# Designing a minibinder for a LacI-type protein

A lone tryptophan sits on a strand of this target, an HTH lacI-type domain-containing protein from Ciceribacter selenitireducens. Its broad ring belongs to a site built from strands, helices and loops, which a 67-residue minibinder is modelled to cover. Structures and outcomes alike are computed here, and no assay stands behind them.

Target sequence: MRPPFPLKDIALQSGLSLATVDRALHGRAHVARATALKIEAAIAELERQYAEARIGGRRLVIDVVMETPQRFSNAVRAAFEAELPGLRPASLSARFHVAETIAERNLLAILKSIRRRGSHGVVVWCPRHQRSRTRRPN

Starting binder: FLLFLFKKAGSVRNRELRERLFRRQERFRNVLKKMLSSRPDEIDEEEKEELREAVSQLLEMIVDLRS

The binder's opening strand lies along target Val122 to Trp125. Its first helix faces target Phe72 and Trp125, and its second runs past target Ala79, Phe80 and Glu83 toward Leu60. Each variant is compared with the baseline, the best design so far, which at first is the starting binder. Substitutions are always in the binder.

## Variant 1: Leu2Ile and Phe4Tyr

Problem: Do Leu2Ile and Phe4Tyr make the binder bind the target better?

Solution: No, predicted binding stays about the same, and the baseline stands. Both original strand residues only graze the target. Binder Ile2 and Tyr4 form backbone hydrogen bonds with target Val124 and Val122, respectively, but these bring no clear gain.

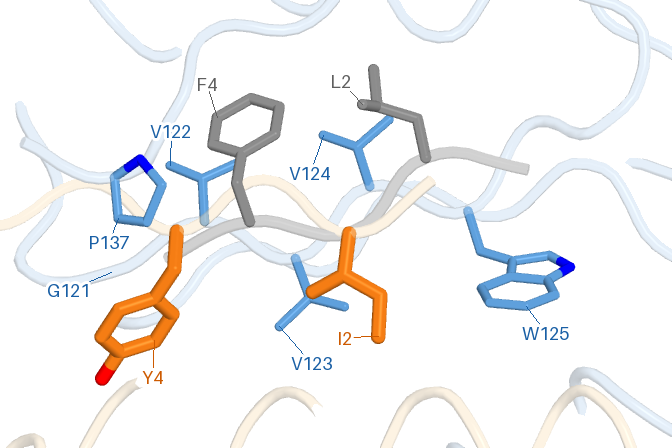
Leu2Ile and Phe4Tyr near target Val122 to Trp125, with old side chains gray, new ones orange and target residues blue. These views use one predicted model apiece and draw its polar contacts as dashes; only those that persist from model to model count as bonds in the text.

## Variant 2: Met35Ala and Ile62Ala

Problem: Would Met35Ala and Ile62Ala hurt how the binder sticks?

Solution: Yes, they are predicted to hurt, so neither is kept. In the first helix, binder Met35 rests against target Phe72, which alanine scarcely reaches. In the second, binder position 62 trades packing against the target's own Ile62 for a backbone hydrogen bond to target His120. Lost nonpolar contact at either place could explain the decline.

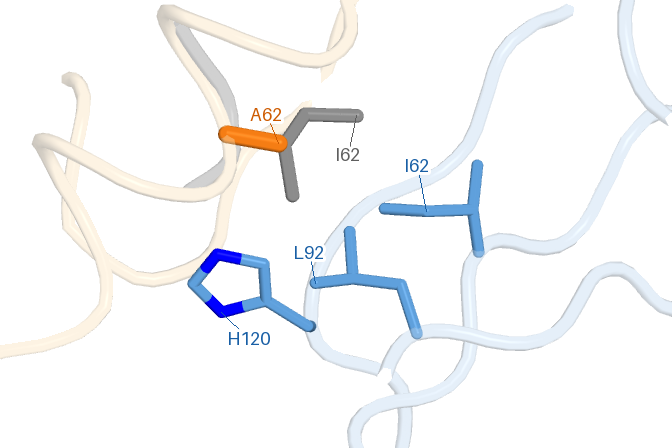
Ile62Ala beside target Ile62, Leu92 and His120.

## Variant 3: Leu3Gln and Phe4Tyr

Problem: What is the verdict on Leu3Gln with Phe4Tyr?

Solution: Strongly detrimental in the prediction, and the pair is dropped. Binder Gln3 keeps its backbone bond to target Val124 but leaves target Val123 for Ser132, while Tyr4 makes only glancing contact. Since variant 1 tolerates Phe4Tyr, suspicion falls on the polar glutamine replacing a leucine that covers a valine. Binder Arg66 also ends up near target Arg58, a like charge.

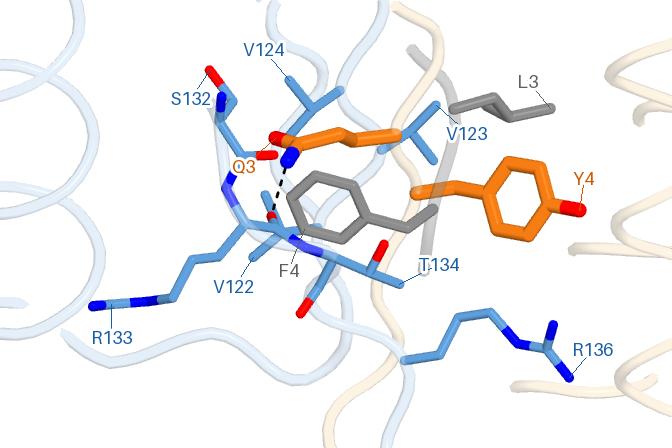
Leu3Gln and Phe4Tyr near target Val122, Val123, Val124 and Ser132.

## Variant 4: Leu2Tyr, Leu32Met and Lys33Arg

Problem: Is binding enhanced by Leu2Tyr, Leu32Met and Lys33Arg?

Solution: Yes, predicted binding is enhanced, and this becomes the baseline. In the first helix, binder Leu32 touches target Trp125, whereas the longer, flexible Met32 also reaches target Met66 and Val76. Binder Tyr2 remains peripheral, and Arg33 touches Trp125 less than the lysine does. Methionine's wider reach is a plausible cause, though the three substitutions are not separated.

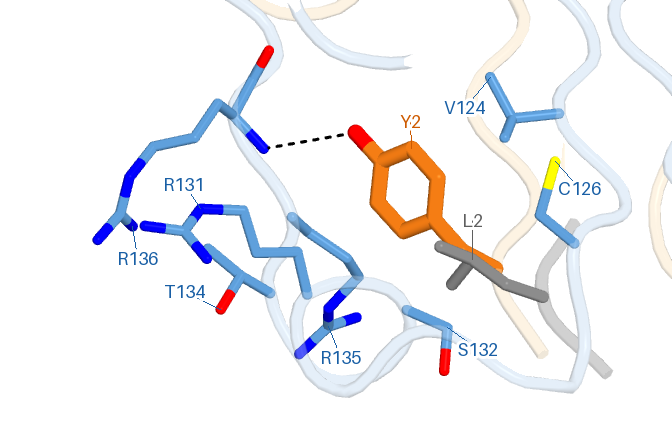
Leu2Tyr near target Val124, Cys126 and Arg131.

## Variant 5: Met35Val and Pro40Ala

Problem: Weaker or stronger: the binder with Met35Val and Pro40Ala?

Solution: Much weaker, by prediction, so the baseline holds. Binder Val35 still meets target Phe72, and loop position 40 goes from no stable contact to brushing target Arg71. The contacts do not explain so large a fall. Valine's poorer fit in helices, or the loss of proline's rigidity, might unsettle the binder.

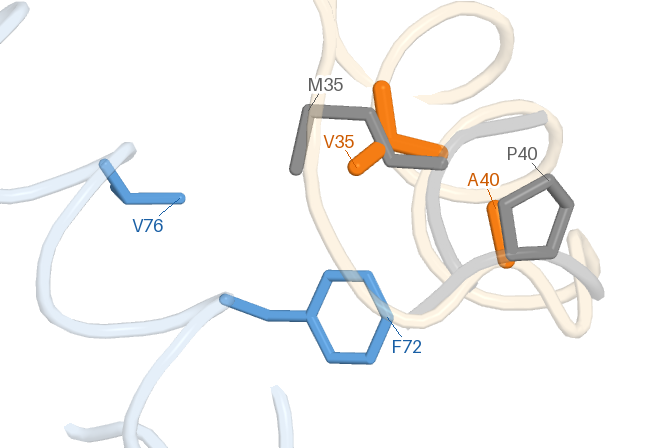
Met35Val and Pro40Ala, with target Phe72 and Val76.

## Variant 6: Tyr2Glu, Arg29Ala and Leu36Glu

Problem: Do Tyr2Glu, Arg29Ala and Leu36Glu leave binding unchanged?

Solution: Yes, predicted binding is essentially unchanged, as is the baseline. Binder Glu2 finds target Gln130, and Ala29 touches target Trp125 as the arginine does. Binder Glu36 preserves leucine's packing against target Phe72 and Trp125 and adds hydrogen bonds to Thr68 and Trp125. Those polar partners may offset the cost of a charge beside aromatic rings.

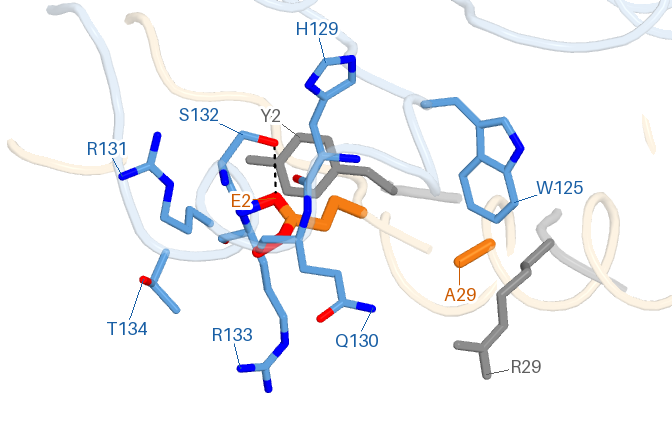
Tyr2Glu and Arg29Ala, with target Trp125 and Gln130 among the residues drawn.

## Variant 7: Met32Phe and Ile62Asp

Problem: Does the binder hold the target better with Met32Phe and Ile62Asp?

Solution: No, it is predicted to bind far worse, and both are discarded. No reliable pose emerges, so the new contacts are unknown. A rigid ring may not fit where binder Met32 lies among target Met66, Val76 and Trp125, and aspartate would bring a charge against target Ile62. Either could be responsible.

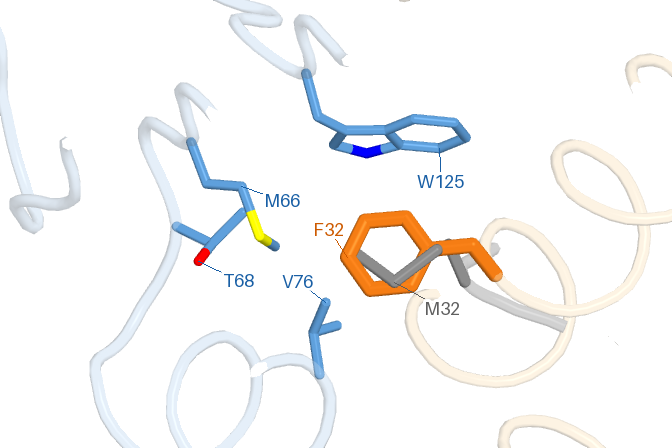
Met32Phe, with target Met66, Thr68, Val76 and Trp125.

## Variant 8: Tyr2Phe and Leu36Ile

Problem: Would Tyr2Phe and Leu36Ile harm binding?

Solution: No, the prediction shows no real effect, and the baseline stays. Binder Phe2 settles against target Trp125, which the tyrosine only skims. Binder Ile36 keeps leucine's contacts with target Phe72 and Trp125, as one might expect from a nonpolar side chain of equal size.

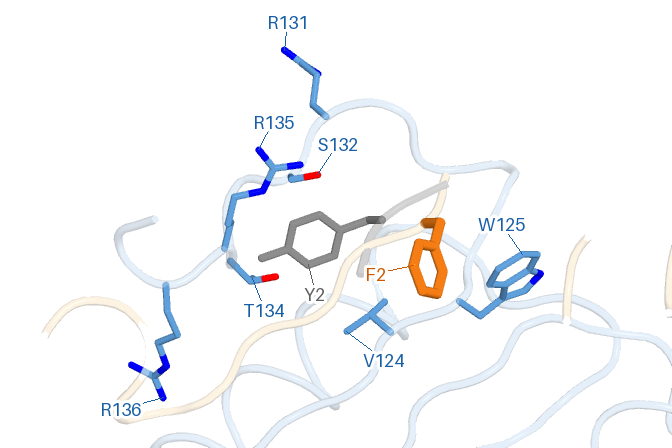
Tyr2Phe near target Val124 and Trp125.

## Variant 9: Lys7Arg, Leu59Val and Ile62Pro

Problem: How do Lys7Arg, Leu59Val and Ile62Pro fare?

Solution: They are very detrimental to predicted binding and are not kept. The complex has no dependable pose. Binder Lys7 is a marginal loop contact, but Leu59 nestles among target Ile62, Phe80, Glu83, Leu84, Leu87 and Leu92. Valine may underfill that mostly nonpolar pocket, and proline at binder position 62 may disrupt the second helix.

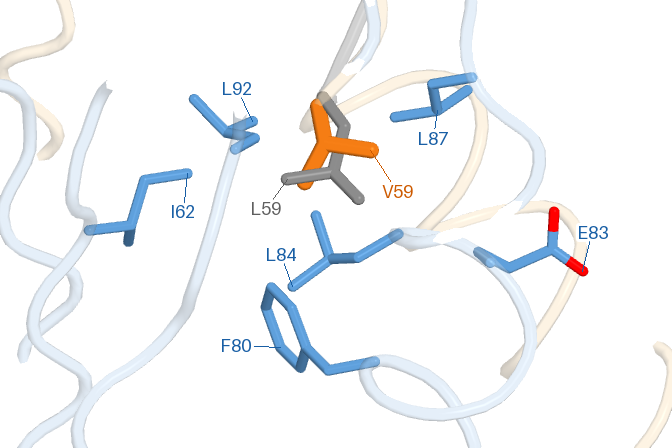
Leu59Val, with target Ile62, Phe80, Glu83, Leu84, Leu87 and Leu92.

## Variant 10: Phe4Asp and Ile62Val

Problem: Is binding improved by Phe4Asp and Ile62Val?

Solution: No, predicted binding is essentially unaltered, so the baseline remains. Binder Asp4 replaces phenylalanine's light contact with a backbone bond to target Val122, an interaction that needs no ring. Binder Val62 still packs against target Ile62 and also meets Leu92, suggesting that a slightly smaller nonpolar side chain suffices.

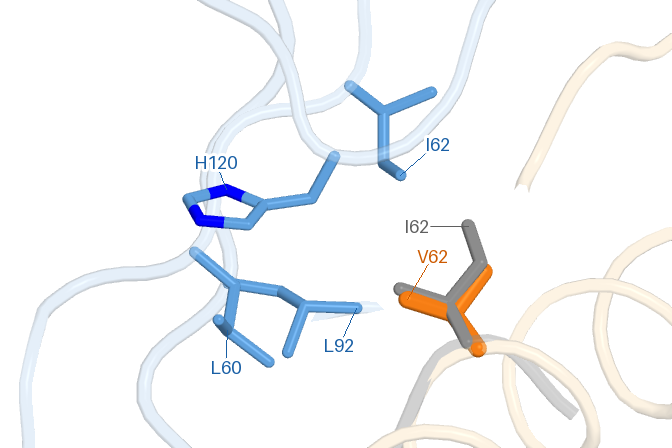
Ile62Val beside target Leu60, Ile62, Leu92 and His120.

## Variant 11: Lys7Pro, Leu36Glu and Asp41Ser

Problem: Do Lys7Pro, Leu36Glu and Asp41Ser weaken or strengthen binding?

Solution: They weaken predicted binding and are set aside. Binder loop positions 7 and 41 lose their faint contacts, including those with target His120 and Arg71, respectively. Binder Glu36 packs against and hydrogen-bonds to target Trp125, but misses Phe72. Because variant 6 tolerates this glutamate, the loop substitutions may be involved.

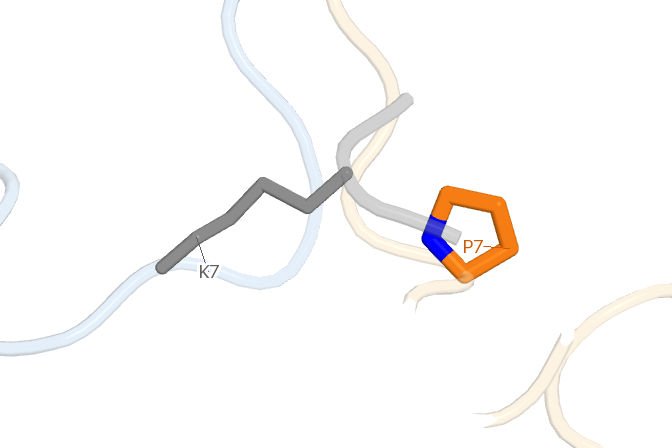
Lys7Pro, with no target residue close enough to be drawn.

## Variant 12: Phe4Met, Leu51Gln and Leu59Phe

Problem: Is binding the same with Phe4Met, Leu51Gln and Leu59Phe?

Solution: No, predicted binding falls steeply, and the baseline is retained. No trustworthy pose is found. Binder Phe4 has little contact to lose, but Leu51 covers target Ala75, Val76 and Ala79, a nonpolar patch ill suited to glutamine. Phenylalanine could also overfill the pocket around binder Leu59. The blame cannot be divided.

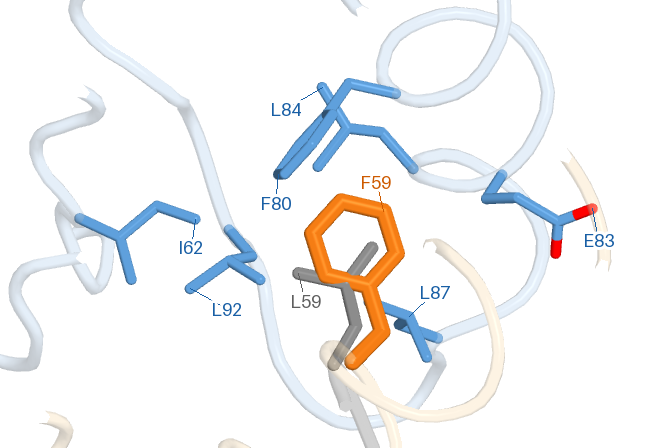
Leu59Phe, with target Phe80, Leu84, Leu87 and Leu92 among the residues drawn.

## Variant 13: Phe1Leu and Ser56His

Problem: Do Phe1Leu and Ser56His help the binder bind?

Solution: Yes, predicted binding goes up, making this the new baseline. At the strand's tip, binder Phe1 only skims the target, whereas Leu1 packs against target Val124, Cys126 and His129 and forms a backbone bond with Cys126. In the second helix, binder His56 keeps serine's contact with target Glu83, adds a hydrogen bond to it and reaches Leu87. A snugger tip and a donor for the acid may both contribute.

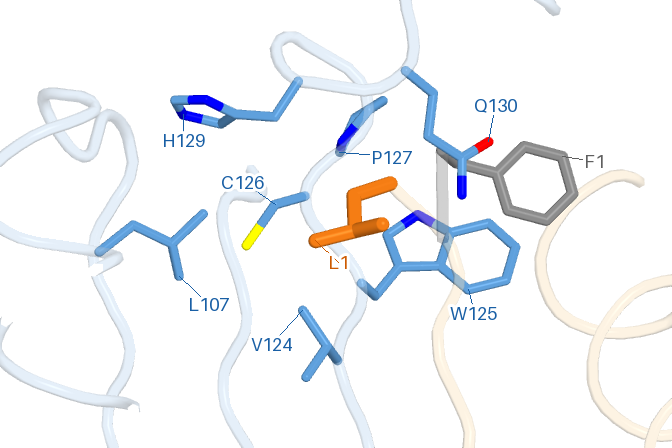
Phe1Leu beside target Val124, Cys126 and His129.

## Variant 14: Phe4Trp and Arg66Leu

Problem: Would Phe4Trp and Arg66Leu cost the binder some grip?

Solution: Yes, a loss is predicted, and neither carries forward. Binder Phe4 packs against target Val123 in this baseline, while Trp4 shifts to Val122, adding a backbone bond. Binder Leu66 keeps arginine's contacts with target Leu60 and His120 and gains a backbone hydrogen bond to Arg58. However, binder Phe28, His56 and Leu59 each lose a contact, so the helices may sit less well.

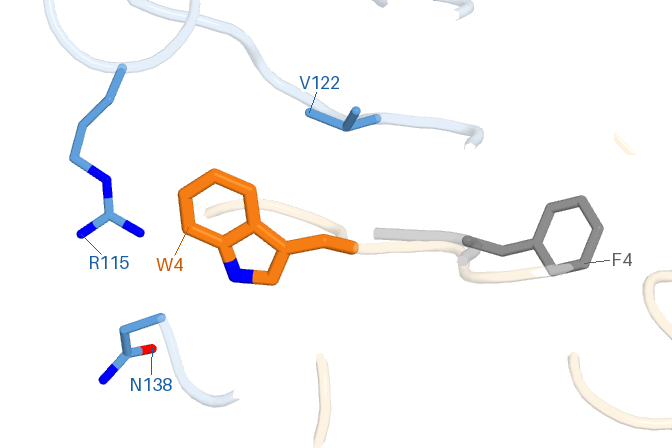
Phe4Trp near target Arg115, Val122 and Asn138.

## Variant 15: Met32Arg and Leu36Tyr

Problem: What is the verdict on Met32Arg and Leu36Tyr?

Solution: Severely detrimental, as modelled, so the baseline stands. Binder Arg32 keeps target Trp125 but exchanges Val76 for Phe72. Binder Tyr36 stops packing against both aromatic rings, instead touching target Pro69 and hydrogen-bonding to the Phe72 backbone. Binder Ile43 also loses Phe72. Added charge and bulk probably disturb this nonpolar cluster.

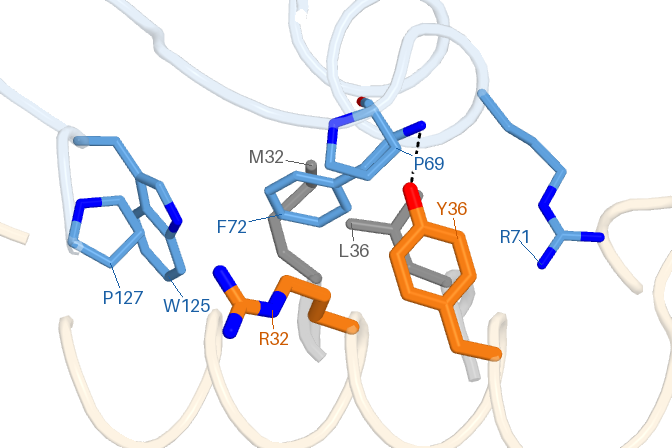
Met32Arg and Leu36Tyr near target Pro69, Phe72 and Trp125.

## Variant 16: Val63Ala and Arg66Val

Problem: Do Val63Ala and Arg66Val enhance binding?

Solution: No, predicted binding is diminished, and both are left behind. Binder Val63 lies against target Leu87, Ala90 and Leu92, whereas alanine makes no lasting contact. Binder Val66 keeps target Leu60 but loses His120. Shortening both side chains seems to loosen the end of the second helix.

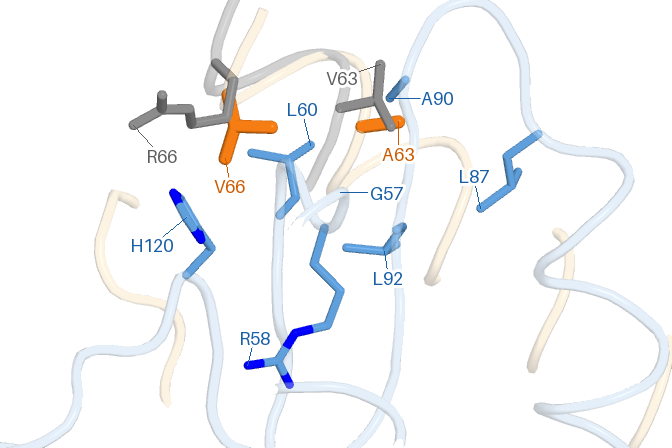
Val63Ala and Arg66Val near target Leu60, Leu87, Ala90, Leu92 and His120.

## Variant 17: Leu1Met and Leu5Ile

Problem: Stronger or weaker with Leu1Met and Leu5Ile?

Solution: Neither, according to the prediction, so the baseline continues. Binder Met1 packs against fewer residues than leucine but keeps target Val124 and the backbone bond to Cys126. Binder Ile5 retains the backbone bond to target Val122. Preserved strand pairing may be why these conservative substitutions are tolerated.

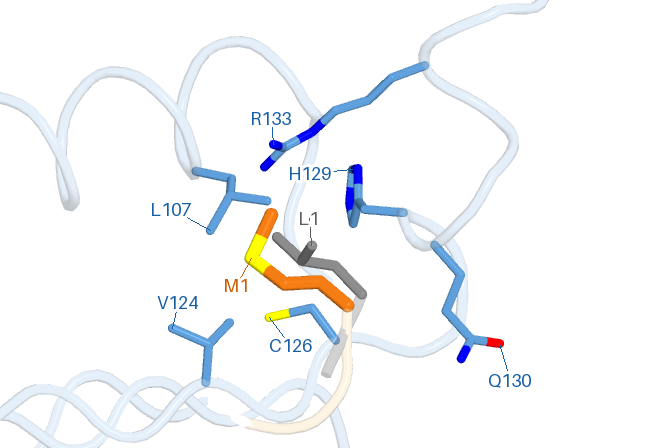
Leu1Met beside target Val124, Cys126 and His129.

## Variant 18: Phe4Met and Arg66Glu

Problem: Do Phe4Met and Arg66Glu leave binding where it is?

Solution: No, predicted binding rises, and both are kept. Binder Met4 packs against target Val123 just as phenylalanine does. Binder Glu66 retains target Leu60 and His120 and gains a salt bridge and a backbone hydrogen bond with Arg58. Leu66 in variant 14 has that hydrogen bond too, so the opposite charge is an appealing explanation. It is not isolated, however, and binder Leu1 also gains contacts with target His129 and Arg131.

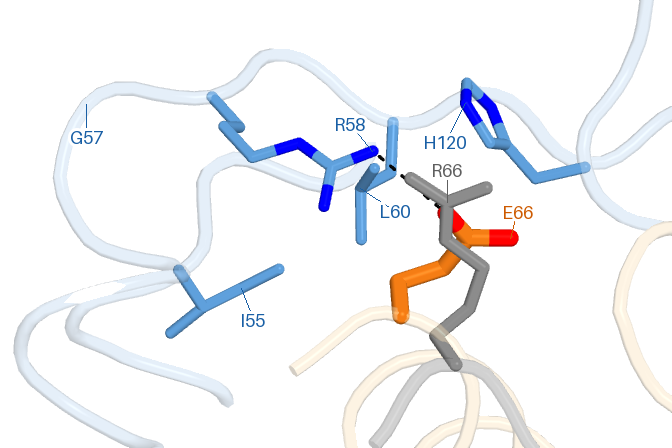
Arg66Glu beside target Arg58, Leu60 and His120.

## What this target wants

Variant 18 is the best design overall, with a confidently modelled interface and far better predicted binding than the start. It carries Phe1Leu, Leu2Tyr, Phe4Met, Leu32Met, Lys33Arg, Ser56His and Arg66Glu.

Final binder: LYLMLFKKAGSVRNRELRERLFRRQERFRNVMRKMLSSRPDEIDEEEKEELREAVHQLLEMIVDLES

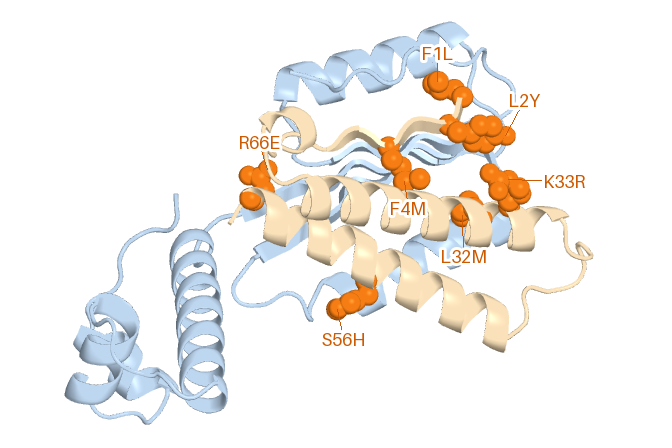
The final complex, with the target pale blue, the binder pale orange and side chains that differ from the start as orange spheres.

The predictions favor a binder strand paired by its backbone with target Val122, Val124 and Cys126. Leucine or methionine suits binder position 1, and leucine suits position 3. Positions 2 and 4 accept varied side chains, although tryptophan at 4 appears in a weaker design.

Around target Phe72, Val76 and Trp125, they favor methionine at binder positions 32 and 35 and a medium-sized residue such as leucine or isoleucine at 36, with Pro40 retained in the following loop. Along the second helix, they favor Leu51 over the small nonpolar residues, Leu59 in the pocket by target Phe80, isoleucine or valine at 62, and Val63. Polar side chains do well where they have partners, as binder His56 has in target Glu83 and binder Glu66 in target Arg58.

Since the substitutions come in groups, the cautions are inferences. The predictions argue against shrinking binder positions 35, 59 or 63, placing aromatic bulk at 32, 36 or 59, putting polar or charged groups at 3, 32, 51 or 62, and using alanine or proline at 62.